# Minibinder substitutions against archaeal ribosomal protein eL30

The target was archaeal eL30, a protein of the large ribosomal subunit, and the starting design was a 66-residue minibinder with three helices. All structures and binding outcomes here came from computational prediction, not from measurement.

Target sequence: MVKIDVSKEIRRAVDTGKVIFGTKNSEKSLKNGSGRLIIIANNAPKLVKEKLVSFAEIGKTPHHIFEGSGLELGSVCGKPFTISTMVIQDAGKSKVLEIAKQ

Starting design: DEDDAELSDADLDAIRRRYRQKVSRLLDGGRFRELEDLIREAAEEGGERQLRVLREVLREVLAERQ

The predicted pose of the binder on its target:
Amino acid sequence: MVKIDVSKEIRRAVDTGKVIFGTKNSEKSLKNGSGRLIIIANNAPKLVKEKLVSFAEIGKTPHHIFEGSGLELGSVCGKPFTISTMVIQDAGKSKVLEIAKQ
Amino acid sequence: DEDDAELSDADLDAIRRRYRQKVSRLLDGGRFRELEDLIREAAEEGGERQLRVLREVLREVLAERQ
Repeated sequence: MVKIDVSKEIRRAVDTGKVIFGTKNSEKSLKNGSGRLIIIANNAPKLVKEKLVSFAEIGKTPHHIFEGSGLELGSVCGKPFTISTMVIQDAGKSKVLEIAKQ
Repeated sequence: DEDDAELSDADLDAIRRRYRQKVSRLLDGGRFRELEDLIREAAEEGGERQLRVLREVLREVLAERQ
């Protein structure tokens, strides 16, 4: 069974594609249909996760719950801050969009 | 507070070290647009304690390069 290295593909999308960070910006992206995938940190507040998943379902945008904290997701993205929510607008050279198929 | 998990002192120390390293590299490399993007992205994520850390780091790094 071939496994996608989630952390590697997320970082590649950040480095070579177009991504949006932050819950407010992610919400806007979902509402206007500009995202391909929303990634939500495991420790994001429950109500935030539920709202974003609902917006994603309505807009037919896949979602992925990152198996780690926002601090870990920030590290994966090469950012010093925590990342609770992010949206992939352009996967660039990554295979990040394939993680939504698992 | 809007986060379910509170950042520990160790978390804030890690964030401070990561900010300091990243800010220093961008500033010393003349990558000012990327530094502005970093500050904007951090503000968009929020979190008062880590934003305070970022402001402290910015002040310190800039002062060292006077």

The site centred on a target loop containing Lys79, Pro80, Phe81, Thr82, Ile83 and Ser84, with Leu71 and Ser75 on a neighbouring helix and Phe21 to Asn25 alongside. The binder's first helix lay against the target's Leu71, Ser75, Pro80 and Phe81. Its second ran across the loop to the target's Phe21 and Asn25, and its third reached the target's Thr82.

Each design carried two substitutions in the binder and was compared with the working design, the best obtained up to that point, initially the starting design.

## Glu2 to Trp, Ile15 to Trp

Tryptophan in place of both Glu2 and Ile15 was predicted to be detrimental. Glu2, in the binder's N-terminal loop, had made no steady contact, while Ile15 in the first helix had packed against the target's Leu71. The variant could not be placed reliably. A large indole may have been hard to fit at position 15, and the starting design was retained.

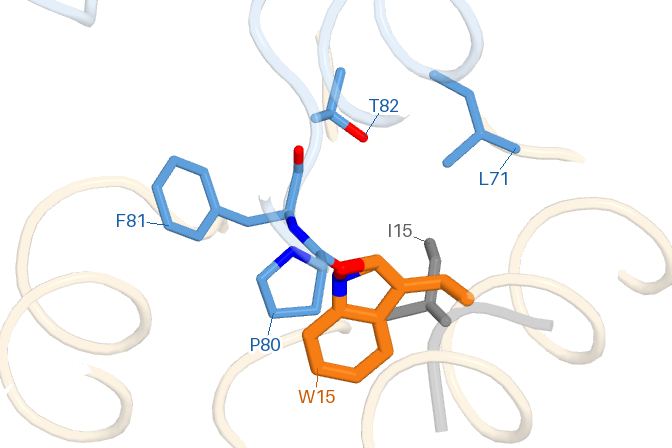
Tryptophan in place of Ile15 near the target's Leu71, Pro80, Phe81 and Thr82, with the old side chain gray, the new one orange and target residues blue. Only one of the repeated predictions is pictured each time, with dashes for its possible hydrogen bonds; the text goes by what most predictions agree on, which may be fewer bonds.

## Tyr19 to Phe, Glu44 to Gln

For phenylalanine in place of Tyr19 and glutamine in place of Glu44, the predicted call was enhanced binding. Phe19, in the first helix, packed on the target's Pro80 and Phe81 as tyrosine had. In the second helix, Gln44 gave up glutamate's hydrogen bond to the target's Asn25 and only grazed that area. No added contact explained the gain, though losing a hydroxyl may have suited the nonpolar patch. This became the working design.

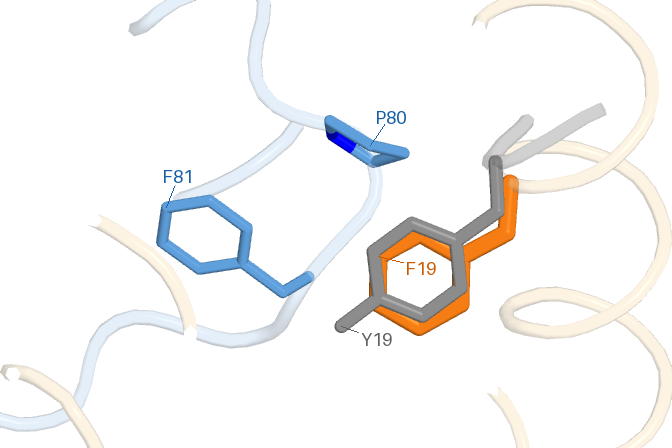
Phenylalanine in place of Tyr19, with the target's Pro80 and Phe81.

## Asp11 to Gly, Ala42 to Pro

With glycine in place of Asp11 and proline in place of Ala42, estimated affinity was far below that of the working design. Asp11 had only brushed the target's Leu71, whereas Ala42 had rested on the target's Phe81. No dependable binding arrangement emerged. Both new residues tend to destabilize helices, and proline probably disturbed the second helix just where it met the target. The pair was dropped.

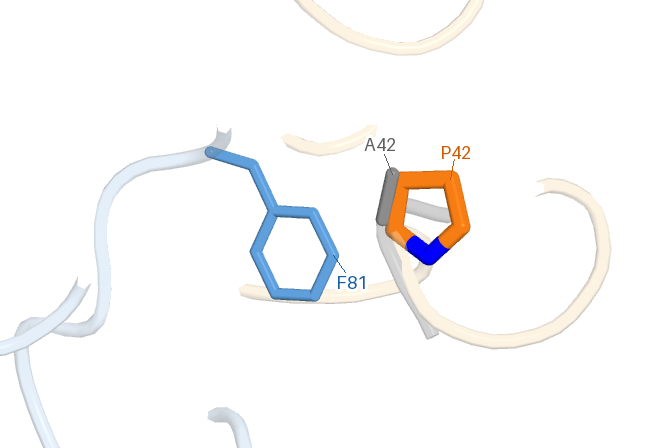
Proline in place of Ala42, with the target's Phe81.

## Asp11 to Lys, Leu38 to Asn

With lysine in place of Asp11 and asparagine in place of Leu38, the modelled complex seemed much more loosely bound. Leu38, in the second helix, had covered the target's Pro80 and Phe81, and the variant's position was uncertain. A short polar amide was probably a poor partner for those rings, although the charge reversal at position 11 could have contributed. Neither substitution was kept.

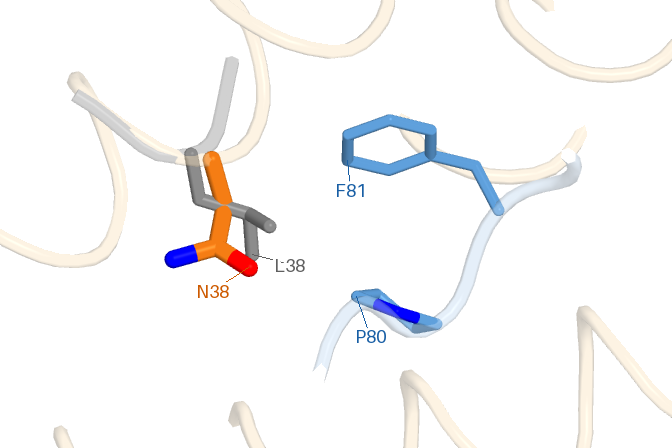
Asparagine in place of Leu38, with the target's Pro80 and Phe81.

## Asp11 to Ser, Glu41 to Gln

Serine in place of Asp11 and glutamine in place of Glu41 probably impaired binding, according to the prediction. Ser11 remained marginal to the target's Leu71. Gln41, in the second helix, preserved packing on the target's Phe21 and Phe81 but lost the salt bridge to its Lys79. Since glutamine closely matches glutamate in shape, the missing charge was the likeliest cause. The working design stood.

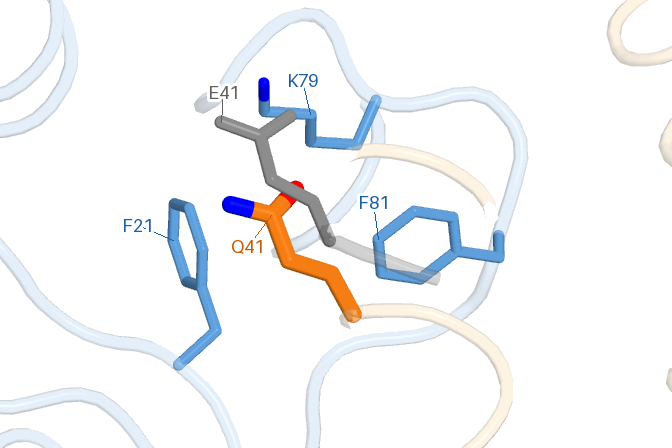
Glutamine in place of Glu41, with the target's Phe21, Lys79 and Phe81.

## Ile15 to Tyr, Glu41 to Arg

Putting tyrosine in place of Ile15 and arginine in place of Glu41 was expected to make binding much weaker. The prediction settled on no clear placement. Arginine brought a positive charge to the position that had paired with the target's Lys79, and tyrosine may have crowded the space beside its Leu71. Both were discarded.

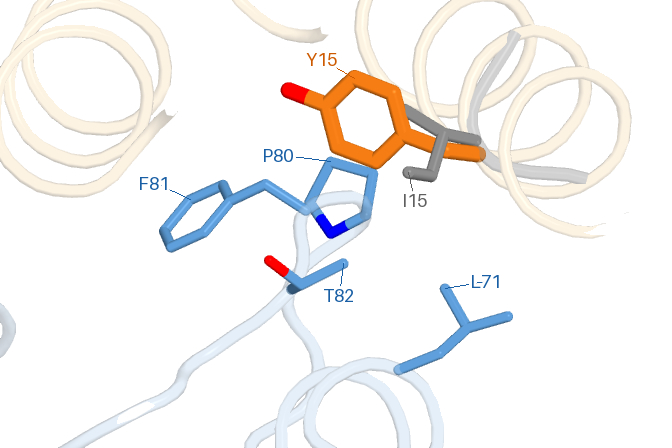
Tyrosine in place of Ile15, overlaid on the earlier design's pose, with the target's Leu71, Pro80, Phe81 and Thr82.

## Leu7 to Val, Glu45 to Asp

Valine in place of Leu7 and aspartate in place of Glu45 drew an unfavorable predicted verdict. Loop position 7 skimmed the target's Thr82 either way. Glu45, in the second helix, had hydrogen-bonded to the target's Gly22 and Ser84 while packing along its Phe81, Thr82 and Ile83. The shorter Asp45 bonded to the target's Thr23, Ser84 and Thr85 but lost that packing, and the binder's Phe19 left the target's Phe81. The new polar contacts apparently did not compensate, and the design was set aside.

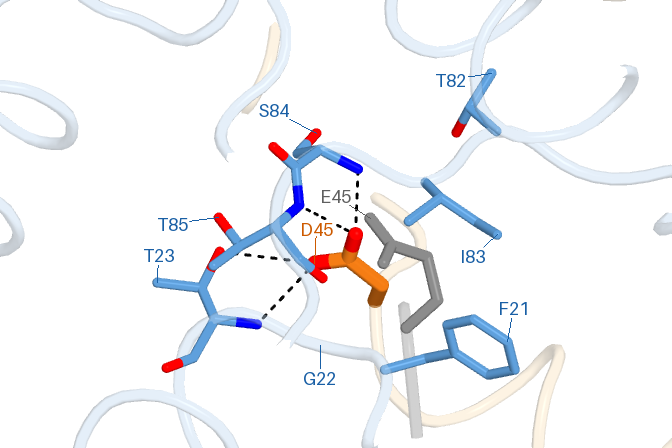
Aspartate in place of Glu45, with target residues including Gly22, Thr23, Ser84 and Thr85.

## Asp11 to Gln, Gln50 to Glu

For glutamine in place of Asp11 and glutamate in place of Gln50, the predicted call was greatly reduced binding. Gln50, in the third helix, had hydrogen-bonded to both the backbone and side chain of the target's Thr82. The variant had no trustworthy docked position. Glutamate lacks the amide's hydrogen-bond donor, which may have mattered more than the peripheral substitution at position 11. Neither was adopted.

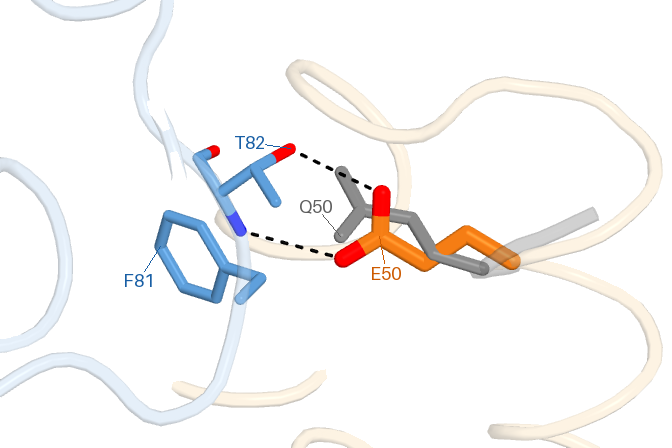
Glutamate in place of Gln50, with the target's Phe81 and Thr82.

## Glu41 to Lys, Glu45 to Asp

With lysine in place of Glu41 and aspartate in place of Glu45, affinity was estimated to be far lower than the working design's. The new contacts could not be established. Lys41 would be expected to repel the target's Lys79, and shortening residue 45 had already accompanied lost packing along the target loop. The working design was unchanged.

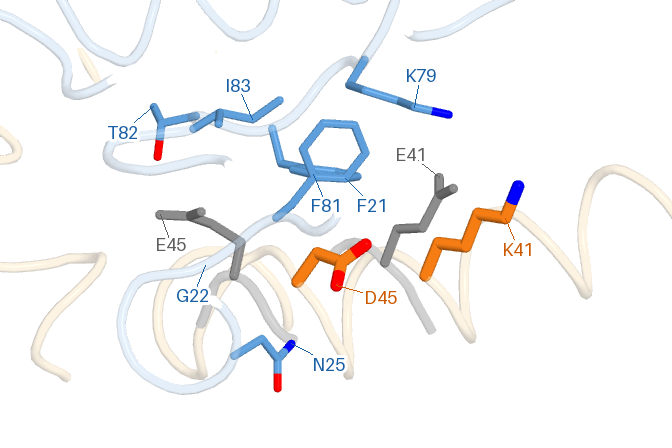
Lysine in place of Glu41 and aspartate in place of Glu45, with target residues including Gly22, Lys79 and Phe81.

## Gln44 to Tyr, Gln50 to Ile

With tyrosine in place of Gln44 and isoleucine in place of Gln50, the predicted complex appeared far looser, and its geometry was unresolved. Gln44 had made only glancing contact, but the isoleucine side chain could not reproduce Gln50's hydrogen bonding to the target's Thr82. That loss was a plausible cause, though tyrosine's bulk could not be excluded. The pair went no further.

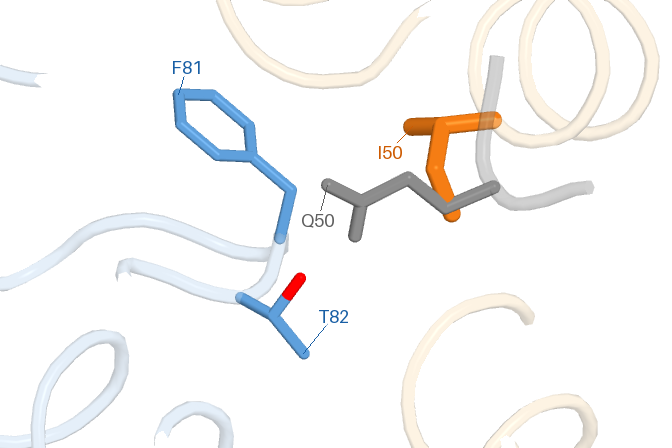
Isoleucine in place of Gln50, with the target's Phe81 and Thr82.

## Glu41 to Tyr, Ala42 to Trp

Tyrosine in place of Glu41 and tryptophan in place of Ala42 probably impaired binding severely, as modelled. No convincing complex formed. Tyrosine removed the charge facing the target's Lys79, and tryptophan likely overfilled the space where alanine's methyl group had met its Phe81. Both were rejected.

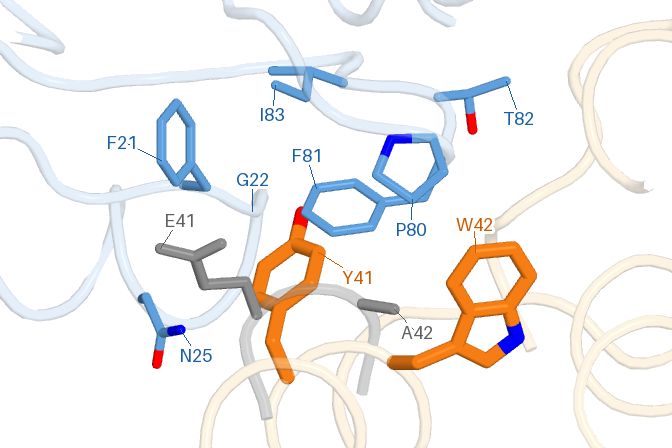
Tyrosine in place of Glu41 and tryptophan in place of Ala42, with target residues including Phe21, Pro80 and Phe81.

## Glu41 to Met, Glu45 to Tyr

Methionine in place of Glu41 and tyrosine in place of Glu45 were expected to make binding weaker. Met41 lay against the target's Lys79 and Phe81 without a salt bridge. Tyr45 packed on the target's Phe21 and Phe81 but made none of glutamate's hydrogen bonds, and the binder's Ala42 lost contact with that Phe81. Nonpolar packing seemed an inadequate exchange for the polar interactions, and the working design stayed.

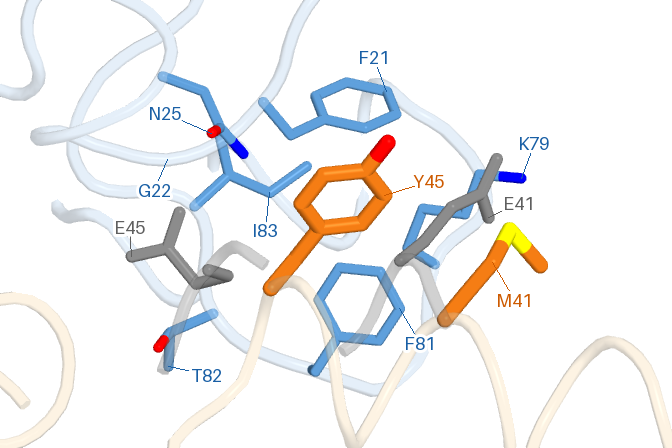
Methionine in place of Glu41 and tyrosine in place of Glu45, with target residues including Phe21, Lys79 and Phe81.

## Asp3 to Ser, Phe19 to Tyr

The predicted verdict on serine in place of Asp3 and tyrosine in place of Phe19 was detrimental. Asp3, in the N-terminal loop, had lightly touched the target's Pro45, and Ser3 had no lasting contact. Tyr19 packed on the target's Pro80 and Phe81 as before. The result again hinted at a preference for phenylalanine, though neither comparison changed position 19 alone. Asp3 and Phe19 were retained.

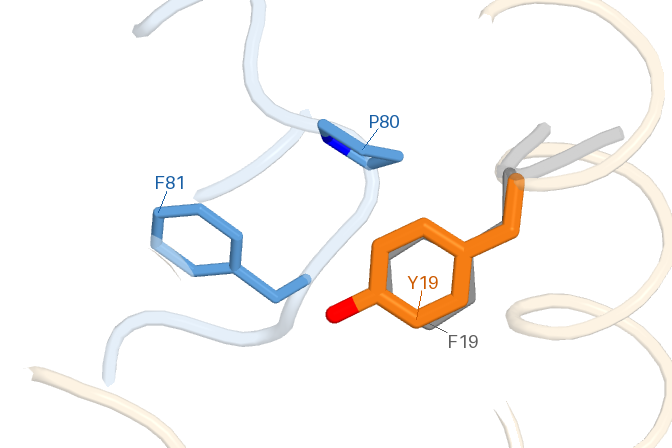
Tyrosine in place of Phe19, with the target's Pro80 and Phe81.

## Asp3 to Glu, Glu45 to Lys

For glutamate in place of Asp3 and lysine in place of Glu45, the predicted call was greatly enhanced binding. Lys45 packed on the target's Phe21, Phe81 and Thr82 and hydrogen-bonded to the Thr82 backbone. Glu3 moved into the area Glu45 had vacated, packing on the target's Gly22 and bonding to the backbones of its Thr23 and Ser84 and to the Thr23 side chain. The binder's Gln44 gained a backbone hydrogen bond to the target's Asn25, while Glu41 lost its packing on the target's Phe21.

The substitutions appeared to cooperate, with the N-terminal loop supplying the carboxylate and freeing position 45 to lie across the aromatic rings. Neither was tested alone. This became the working design.

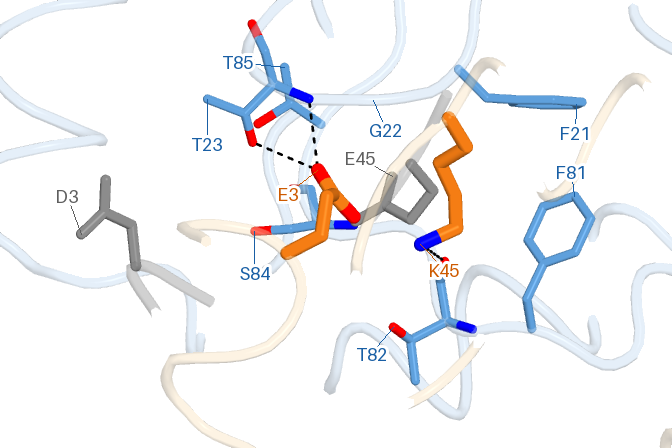
Glutamate in place of Asp3 and lysine in place of Glu45, with target residues including Phe21, Gly22, Thr23, Phe81, Thr82 and Ser84.

## Gln21 to Ala, Gly46 to Asp

With alanine in place of Gln21 and aspartate in place of Gly46, estimated affinity fell well below the working design's. Position 21, in the first helix, stayed off the target. Asp46, in the loop after the second helix, gained contact with the target's Lys24, and the binder's Lys22 bonded to the target's Gly78 backbone. However, the binder's Arg18, Phe19 and Gln44 lost interactions with the target's Leu71, Phe81 and Asn25, respectively. Replacing a flexible glycine may have shifted the helices, and the pair was dropped.

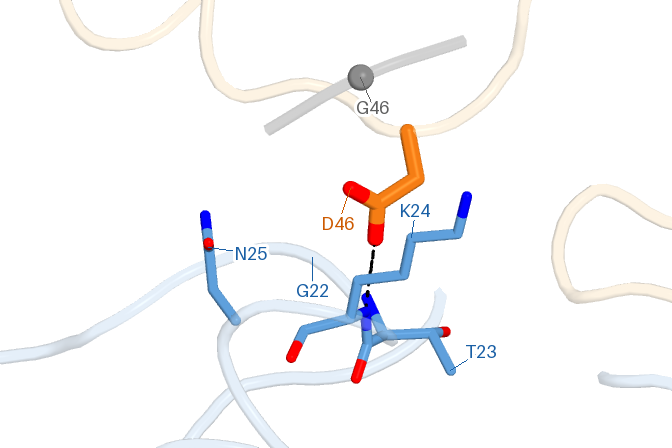
Aspartate in place of Gly46, with the target's Gly22, Thr23, Lys24 and Asn25.

## Glu2 to Met, Lys45 to Phe

With methionine in place of Glu2 and phenylalanine in place of Lys45, the modelled complex seemed far less tightly bound. Glu2 had come to pack on the target's Thr23 and Val48, and Met2 held neither. Phe45 still met the target's Phe21 and Phe81 but lost its Thr82. The binder's Glu3 lost its Gly22 packing and Thr23 backbone bond on the target, and Ala42 came off the target's Phe81. A rigid ring seemingly could not replace lysine's slender chain and charged tip, so the working design remained.

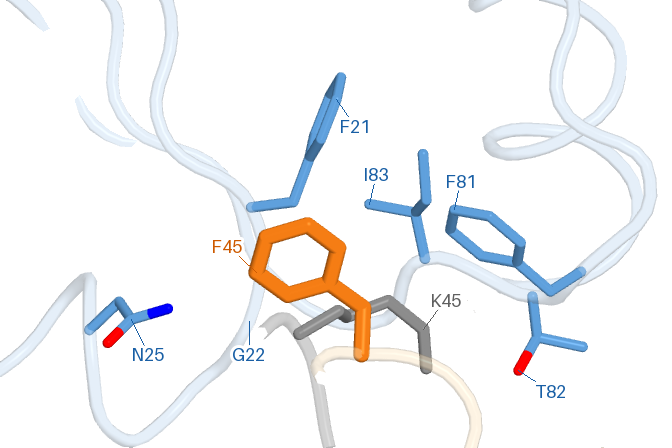
Phenylalanine in place of Lys45, with target residues including Phe21, Phe81 and Thr82.

## Glu41 to Ala, Gly46 to Asp

Alanine in place of Glu41 and aspartate in place of Gly46 were predicted to impair binding badly. Ala41 touched the target's Phe21 and Lys79 but could form no salt bridge. Asp46 bonded to the backbones of the target's Thr23 and Lys24, while the binder's Glu3 lost its hold on the target's Gly22 and Thr23. The two carboxylates may have competed for one area. Neither substitution was carried forward.

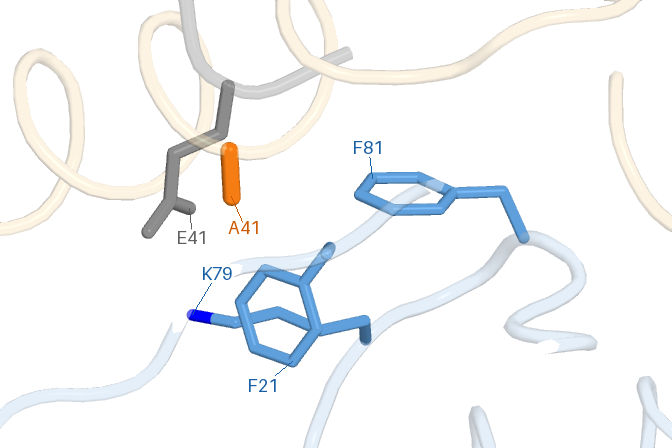
Alanine in place of Glu41, with the target's Phe21, Lys79 and Phe81.

## Asp11 to Leu, Arg18 to Phe

Leucine in place of Asp11 and phenylalanine in place of Arg18 were expected to weaken binding sharply. Arg18, in the first helix, had packed on the target's Leu71 and Pro80 and hydrogen-bonded to the Leu71 backbone, whereas Asp11 had been peripheral. The variant's placement was unreliable. Phenylalanine offered neither arginine's reach nor its donors, a likely reason for the decline, and the design was discarded.

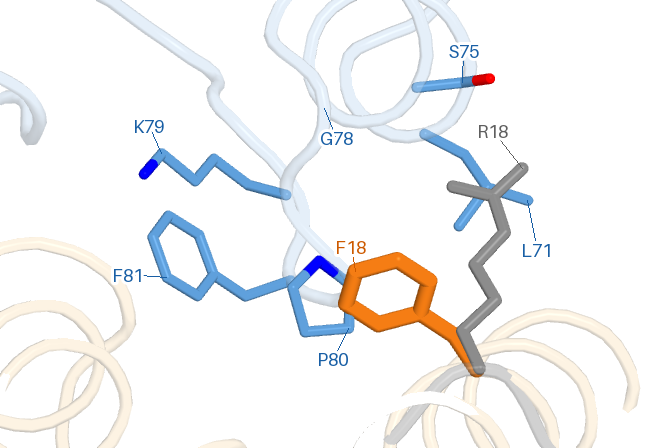
Phenylalanine in place of Arg18, overlaid on the earlier design's pose, with target residues including Leu71, Ser75 and Pro80.

## Ile15 to Val, Arg65 to His

Valine in place of Ile15 and histidine in place of Arg65 were predicted to be roughly inconsequential. Ile15 had by then packed on the target's Thr82, and Val15 met its Phe81 instead, while the binder's Ala14 gained contact with the target's Leu71. Position 65, in the third helix, stayed clear of the target. A smaller branched side chain seemed tolerable at position 15, but the working design was kept.

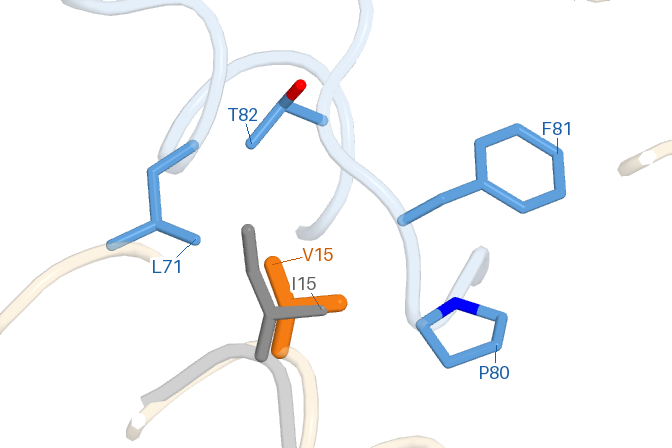
Valine in place of Ile15, with the target's Leu71, Pro80, Phe81 and Thr82.

## The final design

The best design carried glutamate in place of Asp3, phenylalanine in place of Tyr19, glutamine in place of Glu44 and lysine in place of Glu45. It was predicted to bind far better than the starting design, with a confidently modelled interface.

Final sequence: DEEDAELSDADLDAIRRRFRQKVSRLLDGGRFRELEDLIREAAQKGGERQLRVLREVLREVLAERQ

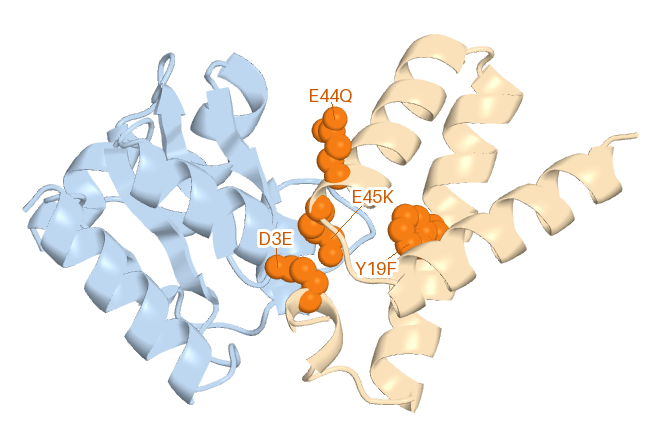
The whole final complex, with the target pale blue, the binder pale orange and side chains that differ from the start as orange spheres.

## What the predictions favored

Because substitutions came in pairs, these preferences were inferences. Around the target's Pro80, Phe81 and Thr82, the predictions favored closely fitted nonpolar side chains on the binder: isoleucine or valine at 15, phenylalanine at 19, leucine at 38 and alanine at 42.

Around that patch, they favored specific polar partners. The binder's Glu41 paired with the target's Lys79, and every design replacing it fared worse. The binder's Arg18 and Gln50 hydrogen-bonded to the target's Leu71 and Thr82. The largest predicted gain came with a carboxylate at binder position 3, facing the target's Gly22, Thr23 and Ser84, together with lysine at 45, spanning its Phe21, Phe81 and Thr82.

The predictions disfavored designs with aromatic rings at binder positions 15, 18, 41, 42 or 45, a polar residue at 38, proline at 42, aspartate at 45 or 46, or loss of the amide at 50. New contacts tended not to help when they displaced established ones.